Q: How can an antibody grip a surface that mixes exposed hydrophobic side chains with acids and arginines? It has to cover the greasy parts without burying a charge unpartnered. The target here is a bacterial dinitrogenase iron-molybdenum cofactor biosynthesis domain-containing protein, and the binder is an Fv.

Target: MKIAVPLFNERISPHFGRSSRVLVVEVEDGVISRRAVVNVGGEKPFVIARRLVELGVDRLLCGGIQACCKEWLFRQGVSVVDNQMGVADEVLCRMLEAQSERTEGR

Starting Fv: VH: EVQLVQSGAEVKKPGASVKVSCKASGYTFTKYVISWVRQAPGQRLEWMGYIVPKSGRTKYNEKFTGRVTITRDTSASTAYMELSSLRSEDTAVYYCARSPGSRLVLYQGILAYWGQGTLVTVSS VL: DIQMTQSPSSLSASVGDRVTITCRASQDIFSLLNWYQQKPGKAPKLLLYYTSRLQSGVPSRFSGSGSGTDYTLTISSLQPEDFATYFCQQYFDVNLTFGGGTKVEIK

A: It needs shape and charge to match together. Every structure and binding effect here is computed, with no experimental measurement behind it. Numbering is sequential along each chain, and each round is compared with the parent sequence, the best design up to that point.

Q: Heavy R57 in CDR-H2 forms salt bridges with target E28 and D29, while heavy Y107 has no steady contact. Would heavy R57F+Y107M be a gain or a loss?

A: A large predicted loss, with no reliable binding pose. Phenylalanine cannot pair with those acids, a plausible cause, though the two edits are not separated.

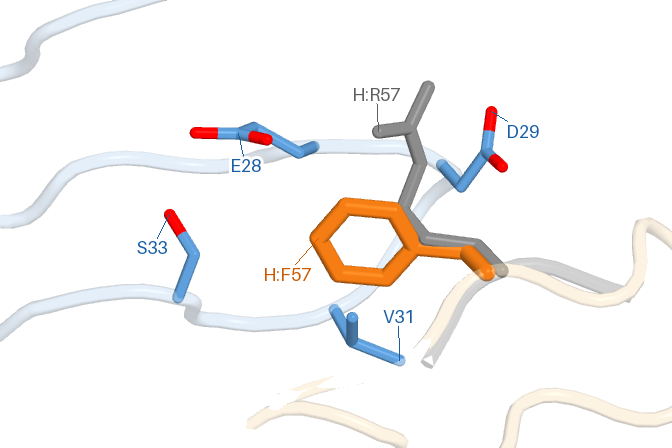
Heavy R57F near target E28, D29, V31 and S33, with the old side chain gray, the new one orange and target residues blue. Dashes in these pictures mark polar contacts in a single prediction; the discussion ignores those that don't recur across predictions.

Q: Light N95 in CDR-L3 makes no lasting contact with the target. What would you expect from light N95G?

A: Expect much weaker binding; the pose becomes uncertain. Contacts don't explain this. Glycine may loosen the loop that presents light Y91, F92 and V94 to the target.

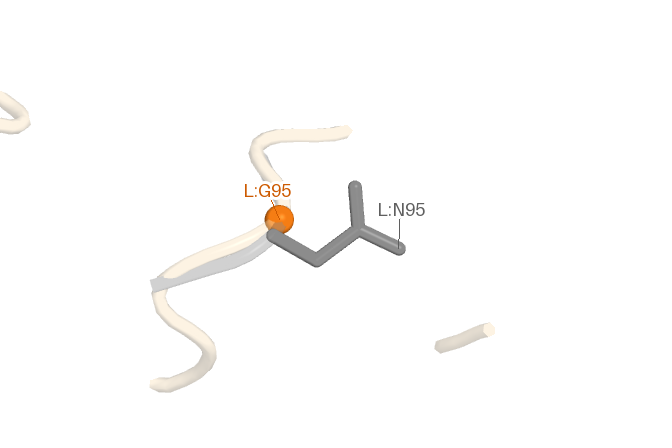
Light N95G, with no target residue close enough to draw.

Q: Light F92 lies against target L23, R35, A36 and V37, and its backbone hydrogen-bonds to R35. I can only afford improvements. Does light F92I+heavy R57H qualify?

A: It doesn't; predicted binding falls sharply, with no dependable pose. Isoleucine offers less surface than the ring, and mostly neutral histidine is a poor partner for the acids. Either could be responsible.

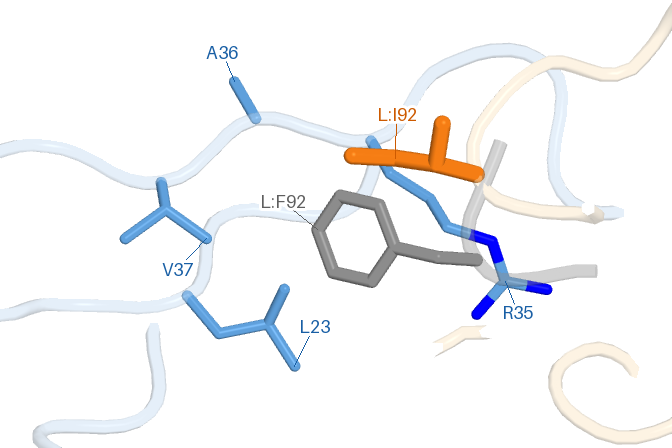
Light F92I near target L23, R35, A36 and V37.

Q: Heavy Y50, V52 and L104 all rest against target V31. With heavy Y50V+V52G+R57K+L104D, does binding go down?

A: Yes, steeply in the prediction, and the complex cannot be placed with confidence. Lysine keeps the charge at heavy 57, but the other edits probably strip the hydrophobic cover from target V31.

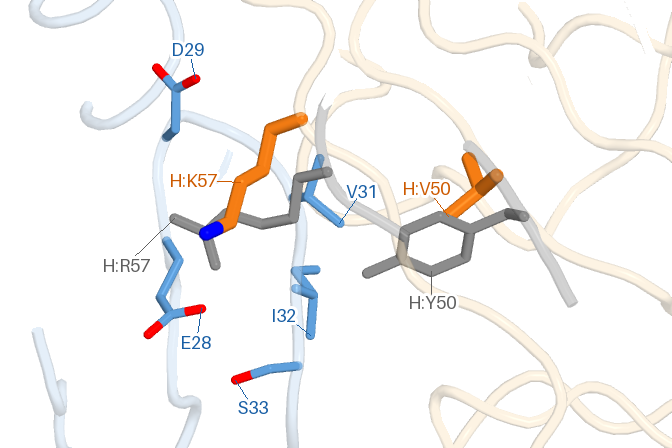
Heavy R57K and Y50V near target E28, D29, V31, I32 and S33.

Q: Heavy L104 in CDR-H3 touches target V31, and light D28 in CDR-L1 pairs with target R21. Is heavy L104R+light D28E predicted to be the better binder?

A: Yes, predicted better, and it becomes the parent sequence. Heavy R104 forms a salt bridge with target E104 and hydrogen bonds with S100 and, through the backbone, E97. Light E28 keeps its salt bridge. Heavy V105 now touches target V31, and heavy K59 reaches target S33. A cation beside an acidic helix is a likely benefit, though neither edit is tried alone.

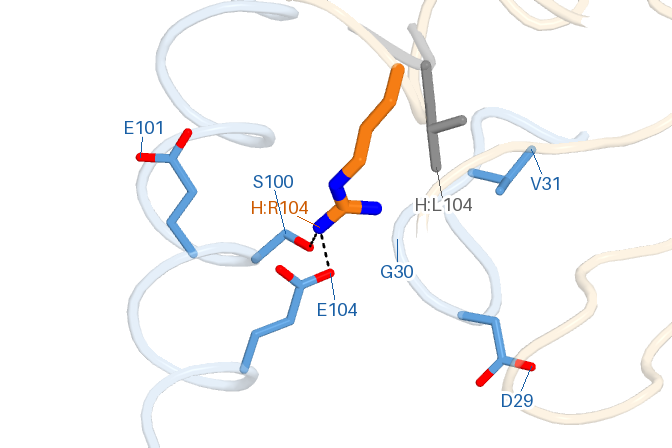
Heavy L104R near target V31, S100, E101 and E104.

Q: Heavy L106 contacts target C93, and light F92 still covers target R35 to V37. Is heavy Y50F+R104H+L106I+light F92T, which also alters the new arginine and the tyrosine first seen at target V31, a gain or a loss?

A: A large predicted loss, without a trustworthy pose. Giving up both a positive charge and a broad aromatic contact may be too costly, but no single edit can be blamed.

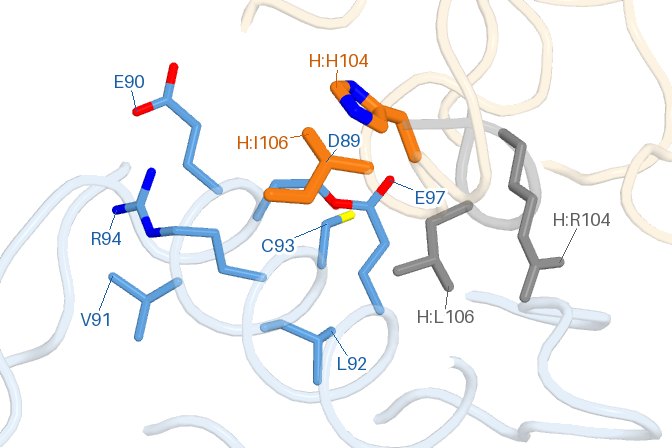
Heavy L106I and R104H, overlaid on the parent pose, near target E90, C93, R94 and E97.

Q: Light L32 in CDR-L1 sits against target R35 and D89. What should I expect from light L32F?

A: Much weaker binding, probably. The ring keeps target R35 but loses D89. Light F30 leaves target L7 and E10, and heavy K59 leaves target S33, although heavy V33 gains target V31. The larger side chain may crowd this loop.

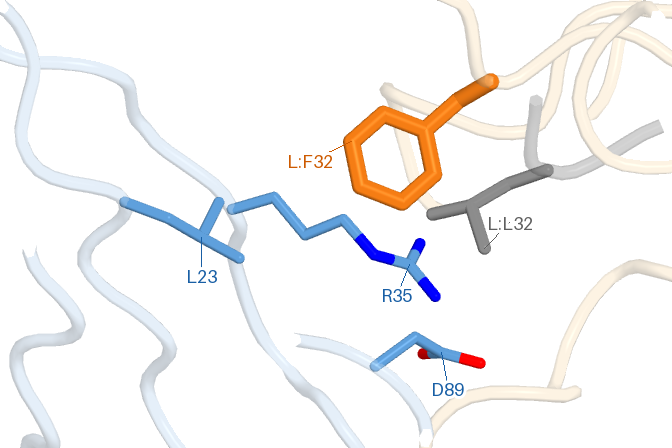
Light L32F near target L23, R35 and D89.

Q: In CDR-H3, heavy S102 grazes target E97, R103 touches it while lying near the like-charged target R94, L106 contacts target C93, and Y107 has no stable partner. Does heavy S102M+R103I+L106Q+Y107F earn a place in my budget?

A: No; predicted binding goes down. Heavy Q106 keeps target C93, but the other three make no steady contact, and heavy K59 loses target S33. Removing a cation near target E97 may contribute.

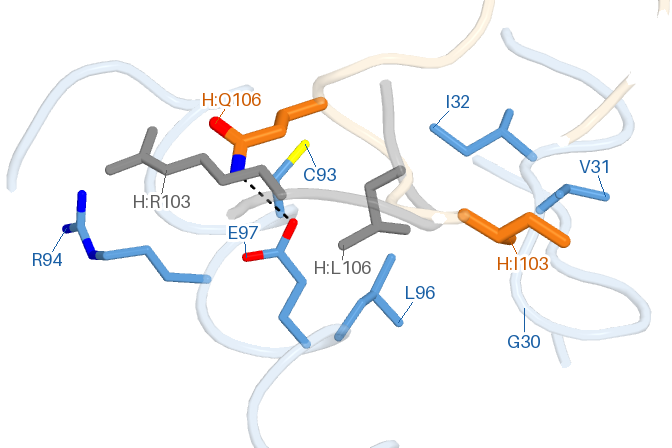
Heavy L106Q and R103I near target C93, R94, L96 and E97.

Q: Heavy L106G alone removes the side chain lying against target C93. Does binding drop?

A: No, it is predicted to rise, and this becomes the parent sequence. Glycine only brushes target I32 and C93. Heavy K59, heavy R104 and light F30 also lose contacts with target S33, S100 and L7, respectively. Contacts don't explain the gain; perhaps the loop settles more easily without leucine's bulk.

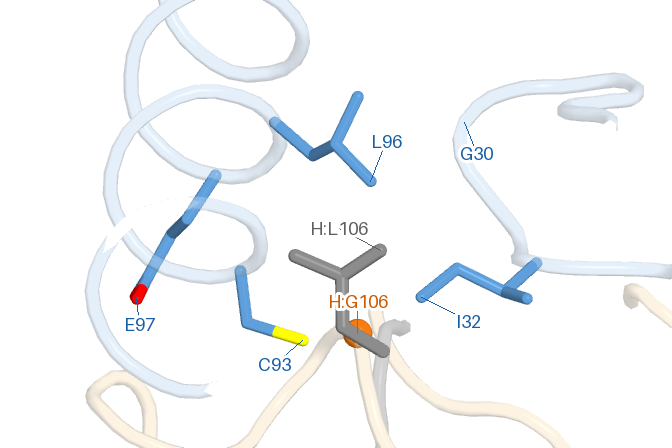
Heavy L106G near target G30, I32, C93, L96 and E97.

Q: Heavy V52 in CDR-H2 touches target V31. Is heavy V52I predicted to bind better?

A: No, predicted comparable, so the parent sequence stays. Isoleucine touches target D29 as well as V31, and heavy K54 gains a salt bridge with target E104. Added contacts need not bring added strength.

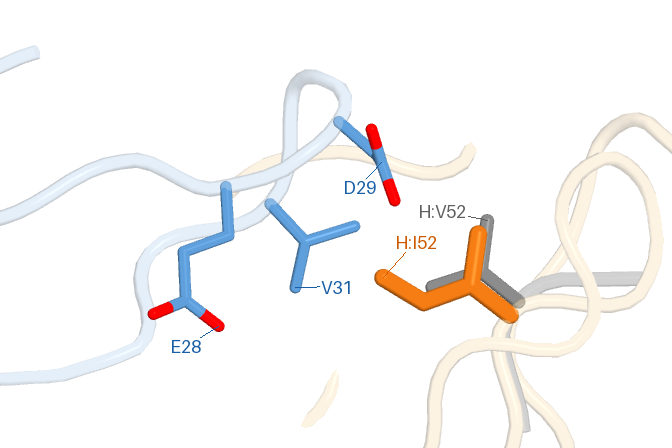
Heavy V52I near target E28, D29 and V31.

Q: Light E28 pairs with target R21, and light L32 meets target R35 and D89. Is light E28D+L32F a gain or a loss?

A: A predicted loss. The ring keeps both partners and light Y50 gains target D89, but the shorter acid hardly reaches target R21. Light F30 loses that arginine too, and light S31 loses its backbone bond to target E10. The loop seems to be displaced.

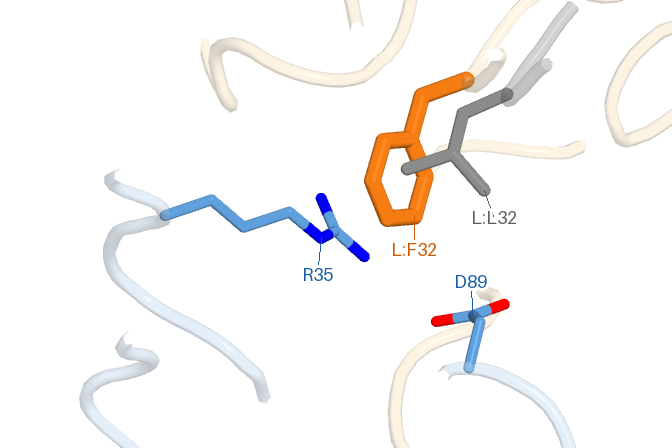
Light L32F near target R35 and D89.

Q: Light S31 hydrogen-bonds to target E10 through both side chain and backbone. What would you expect from light S31G+L32F, again replacing the leucine at target R35 and D89?

A: Expect much weaker binding. Light F32 holds both partners and light Y50 gains target D89, but neither light G31 nor Y50 bonds to target E10. Leaving that acid with fewer partners may add to the cost.

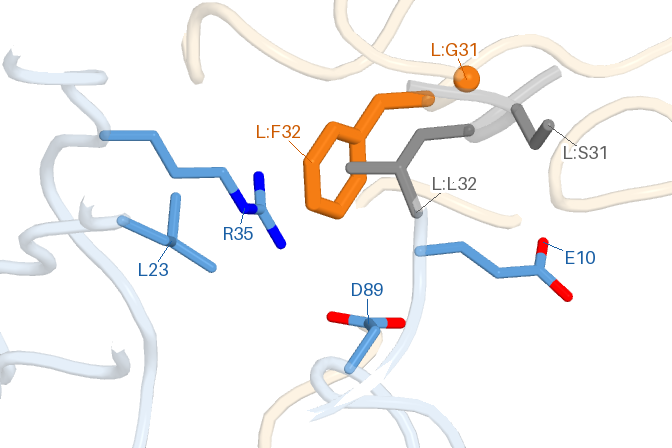
Light L32F and S31G near target E10, L23, R35 and D89.

Q: Light F30 lies against target E10, R21 and V37, beside that same serine. If I pay only for improvements, does light F30V+S31G qualify?

A: It doesn't; predicted binding is flat. Valine keeps only target E10, glycine retains the backbone bond to it, and light E28 picks up target V37. The ring and hydroxyl appear dispensable here.

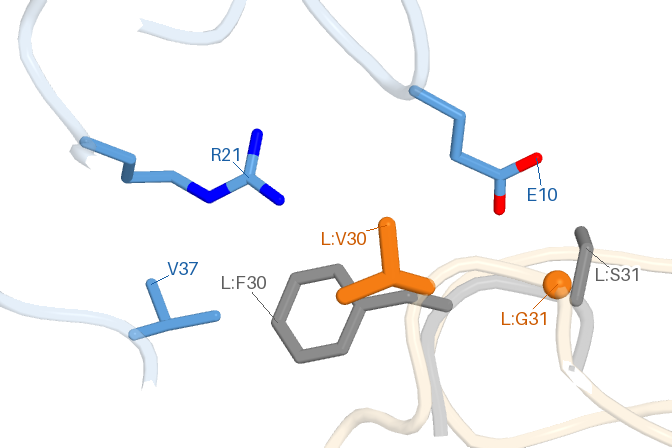
Light F30V and S31G near target E10, R21 and V37.

Q: Heavy G106 skims target I32 and C93. Light Y50 in CDR-L2 bonds to target E10 and touches V87. Does heavy G106T+light Y50G lower binding?

A: No, it stays level in the prediction, and neither edit is kept. Threonine contacts target C93 and L96 and hydrogen-bonds to E97, while light F30 regains target L7. Light G50 has no steady contact, so a gain and a loss may cancel.

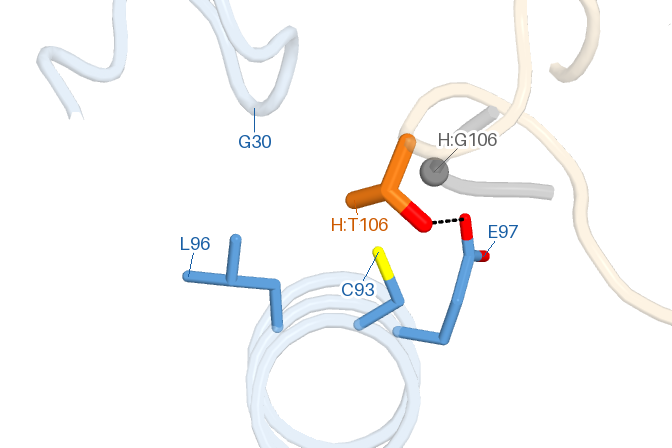
Heavy G106T near target G30, C93, L96 and E97.

Q: Heavy R103 now only grazes target E97. Is heavy R103E predicted to be the better binder?

A: No, predicted worse. Glutamate makes equally faint contact, but charge acts at a distance, and an acid facing this acidic helix is probably repelled.

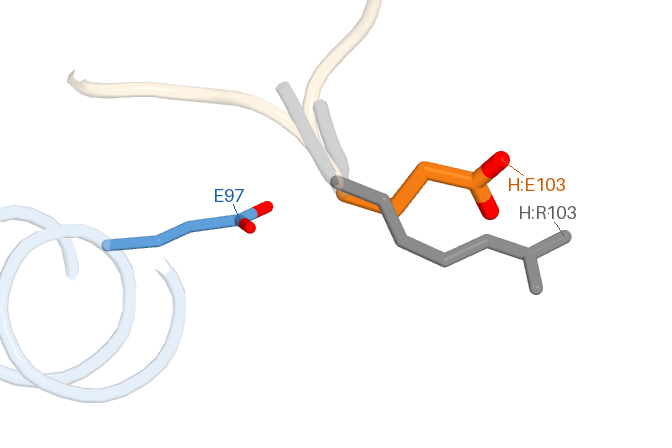
Heavy R103E near target E97.

Q: Heavy V33 in CDR-H1 touches target V31, heavy S55 bonds to target D29, heavy Y107 now contacts target C93, and light S31 bonds to target E10. Is heavy V33F+S55A+Y107F+light S31N a gain or a loss?

A: A large predicted loss, with no convincing pose. The ring at heavy 33 may be too bulky, and alanine cannot replace serine's hydroxyl, but the causes remain entangled.

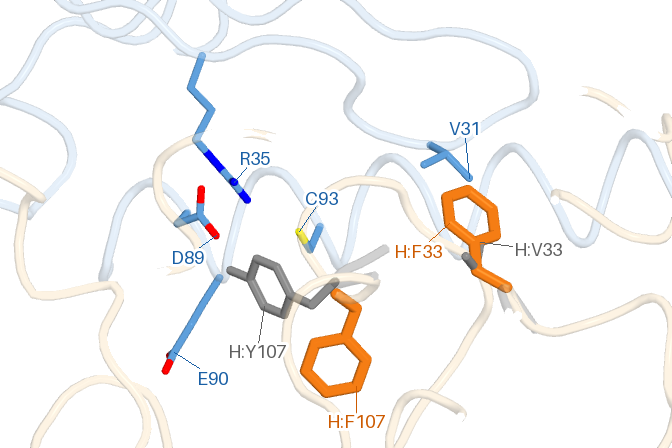
Heavy Y107F and V33F, overlaid on the parent pose, near target V31, R35, D89, E90 and C93.

Q: Heavy V33 meets target V31, while light F30, S31 and L32 span target E10, R21, V37, R35 and D89. What would you expect from heavy V33L+light F30V+S31G+L32F?

A: Stronger binding, probably, and it becomes the parent sequence. Heavy L33 holds target V31 as heavy V52 lets go, and heavy Q108 gains packing against target I32. Light F32 contacts target R35 and D89, while light V30 and G31 touch the target only faintly. Light Y50 trades its bond to target E10 for contact with D89, and the backbone of light framework G68 bonds to E10 instead.

Light L32F is in a losing variant whenever light F30 remains, so shrinking that neighbor may make room for it. Heavy V33L arrives at the same time, however, and could share the credit.

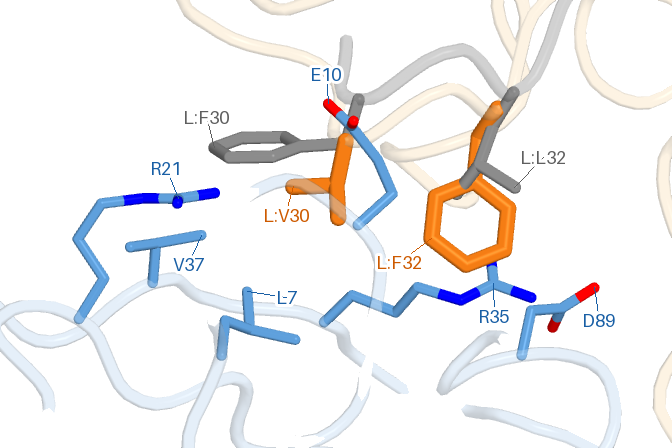
Light F30V and L32F near target L7, E10, R21, R35, V37 and D89.

Q: Which design is best overall?

A: That last one, predicted to bind far better than the start, with a confidently modelled interface. It carries heavy V33L+L104R+L106G and light D28E+F30V+S31G+L32F.

Final Fv: VH: EVQLVQSGAEVKKPGASVKVSCKASGYTFTKYLISWVRQAPGQRLEWMGYIVPKSGRTKYNEKFTGRVTITRDTSASTAYMELSSLRSEDTAVYYCARSPGSRRVGYQGILAYWGQGTLVTVSS VL: DIQMTQSPSSLSASVGDRVTITCRASQEIVGFLNWYQQKPGKAPKLLLYYTSRLQSGVPSRFSGSGSGTDYTLTISSLQPEDFATYFCQQYFDVNLTFGGGTKVEIK

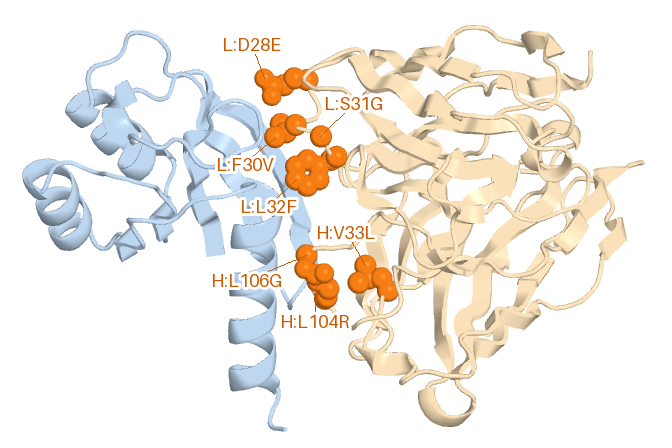
The final complex, with the target pale blue, the binder pale orange and side chains that differ from the start as orange spheres.

Q: What does this target want from a binder?

A: The predictions favor complementary charges around a hydrophobic center. Heavy R57, R103 and R104 meet target D29, E104 and E97, respectively. Light R53 meets target E90, and an acid at light 28 meets target R21.

Between them, the favored design uses an aliphatic heavy 33 on target V31, aromatic light F92 across target L23 and R35 to V37, and light F32 and Y50 around target D89. Hydrogen bonds run from heavy S55 to target D29, heavy Q108 to the target I32 backbone, and the light Y91 backbone to target R35. Glycine is favored over leucine at heavy 106.

The predictions argue against an acid at heavy 103, glycine at light 95, and phenylalanine at both light 30 and 32. Heavy R57 and light F92 are best kept too, although they are only ever replaced alongside other edits.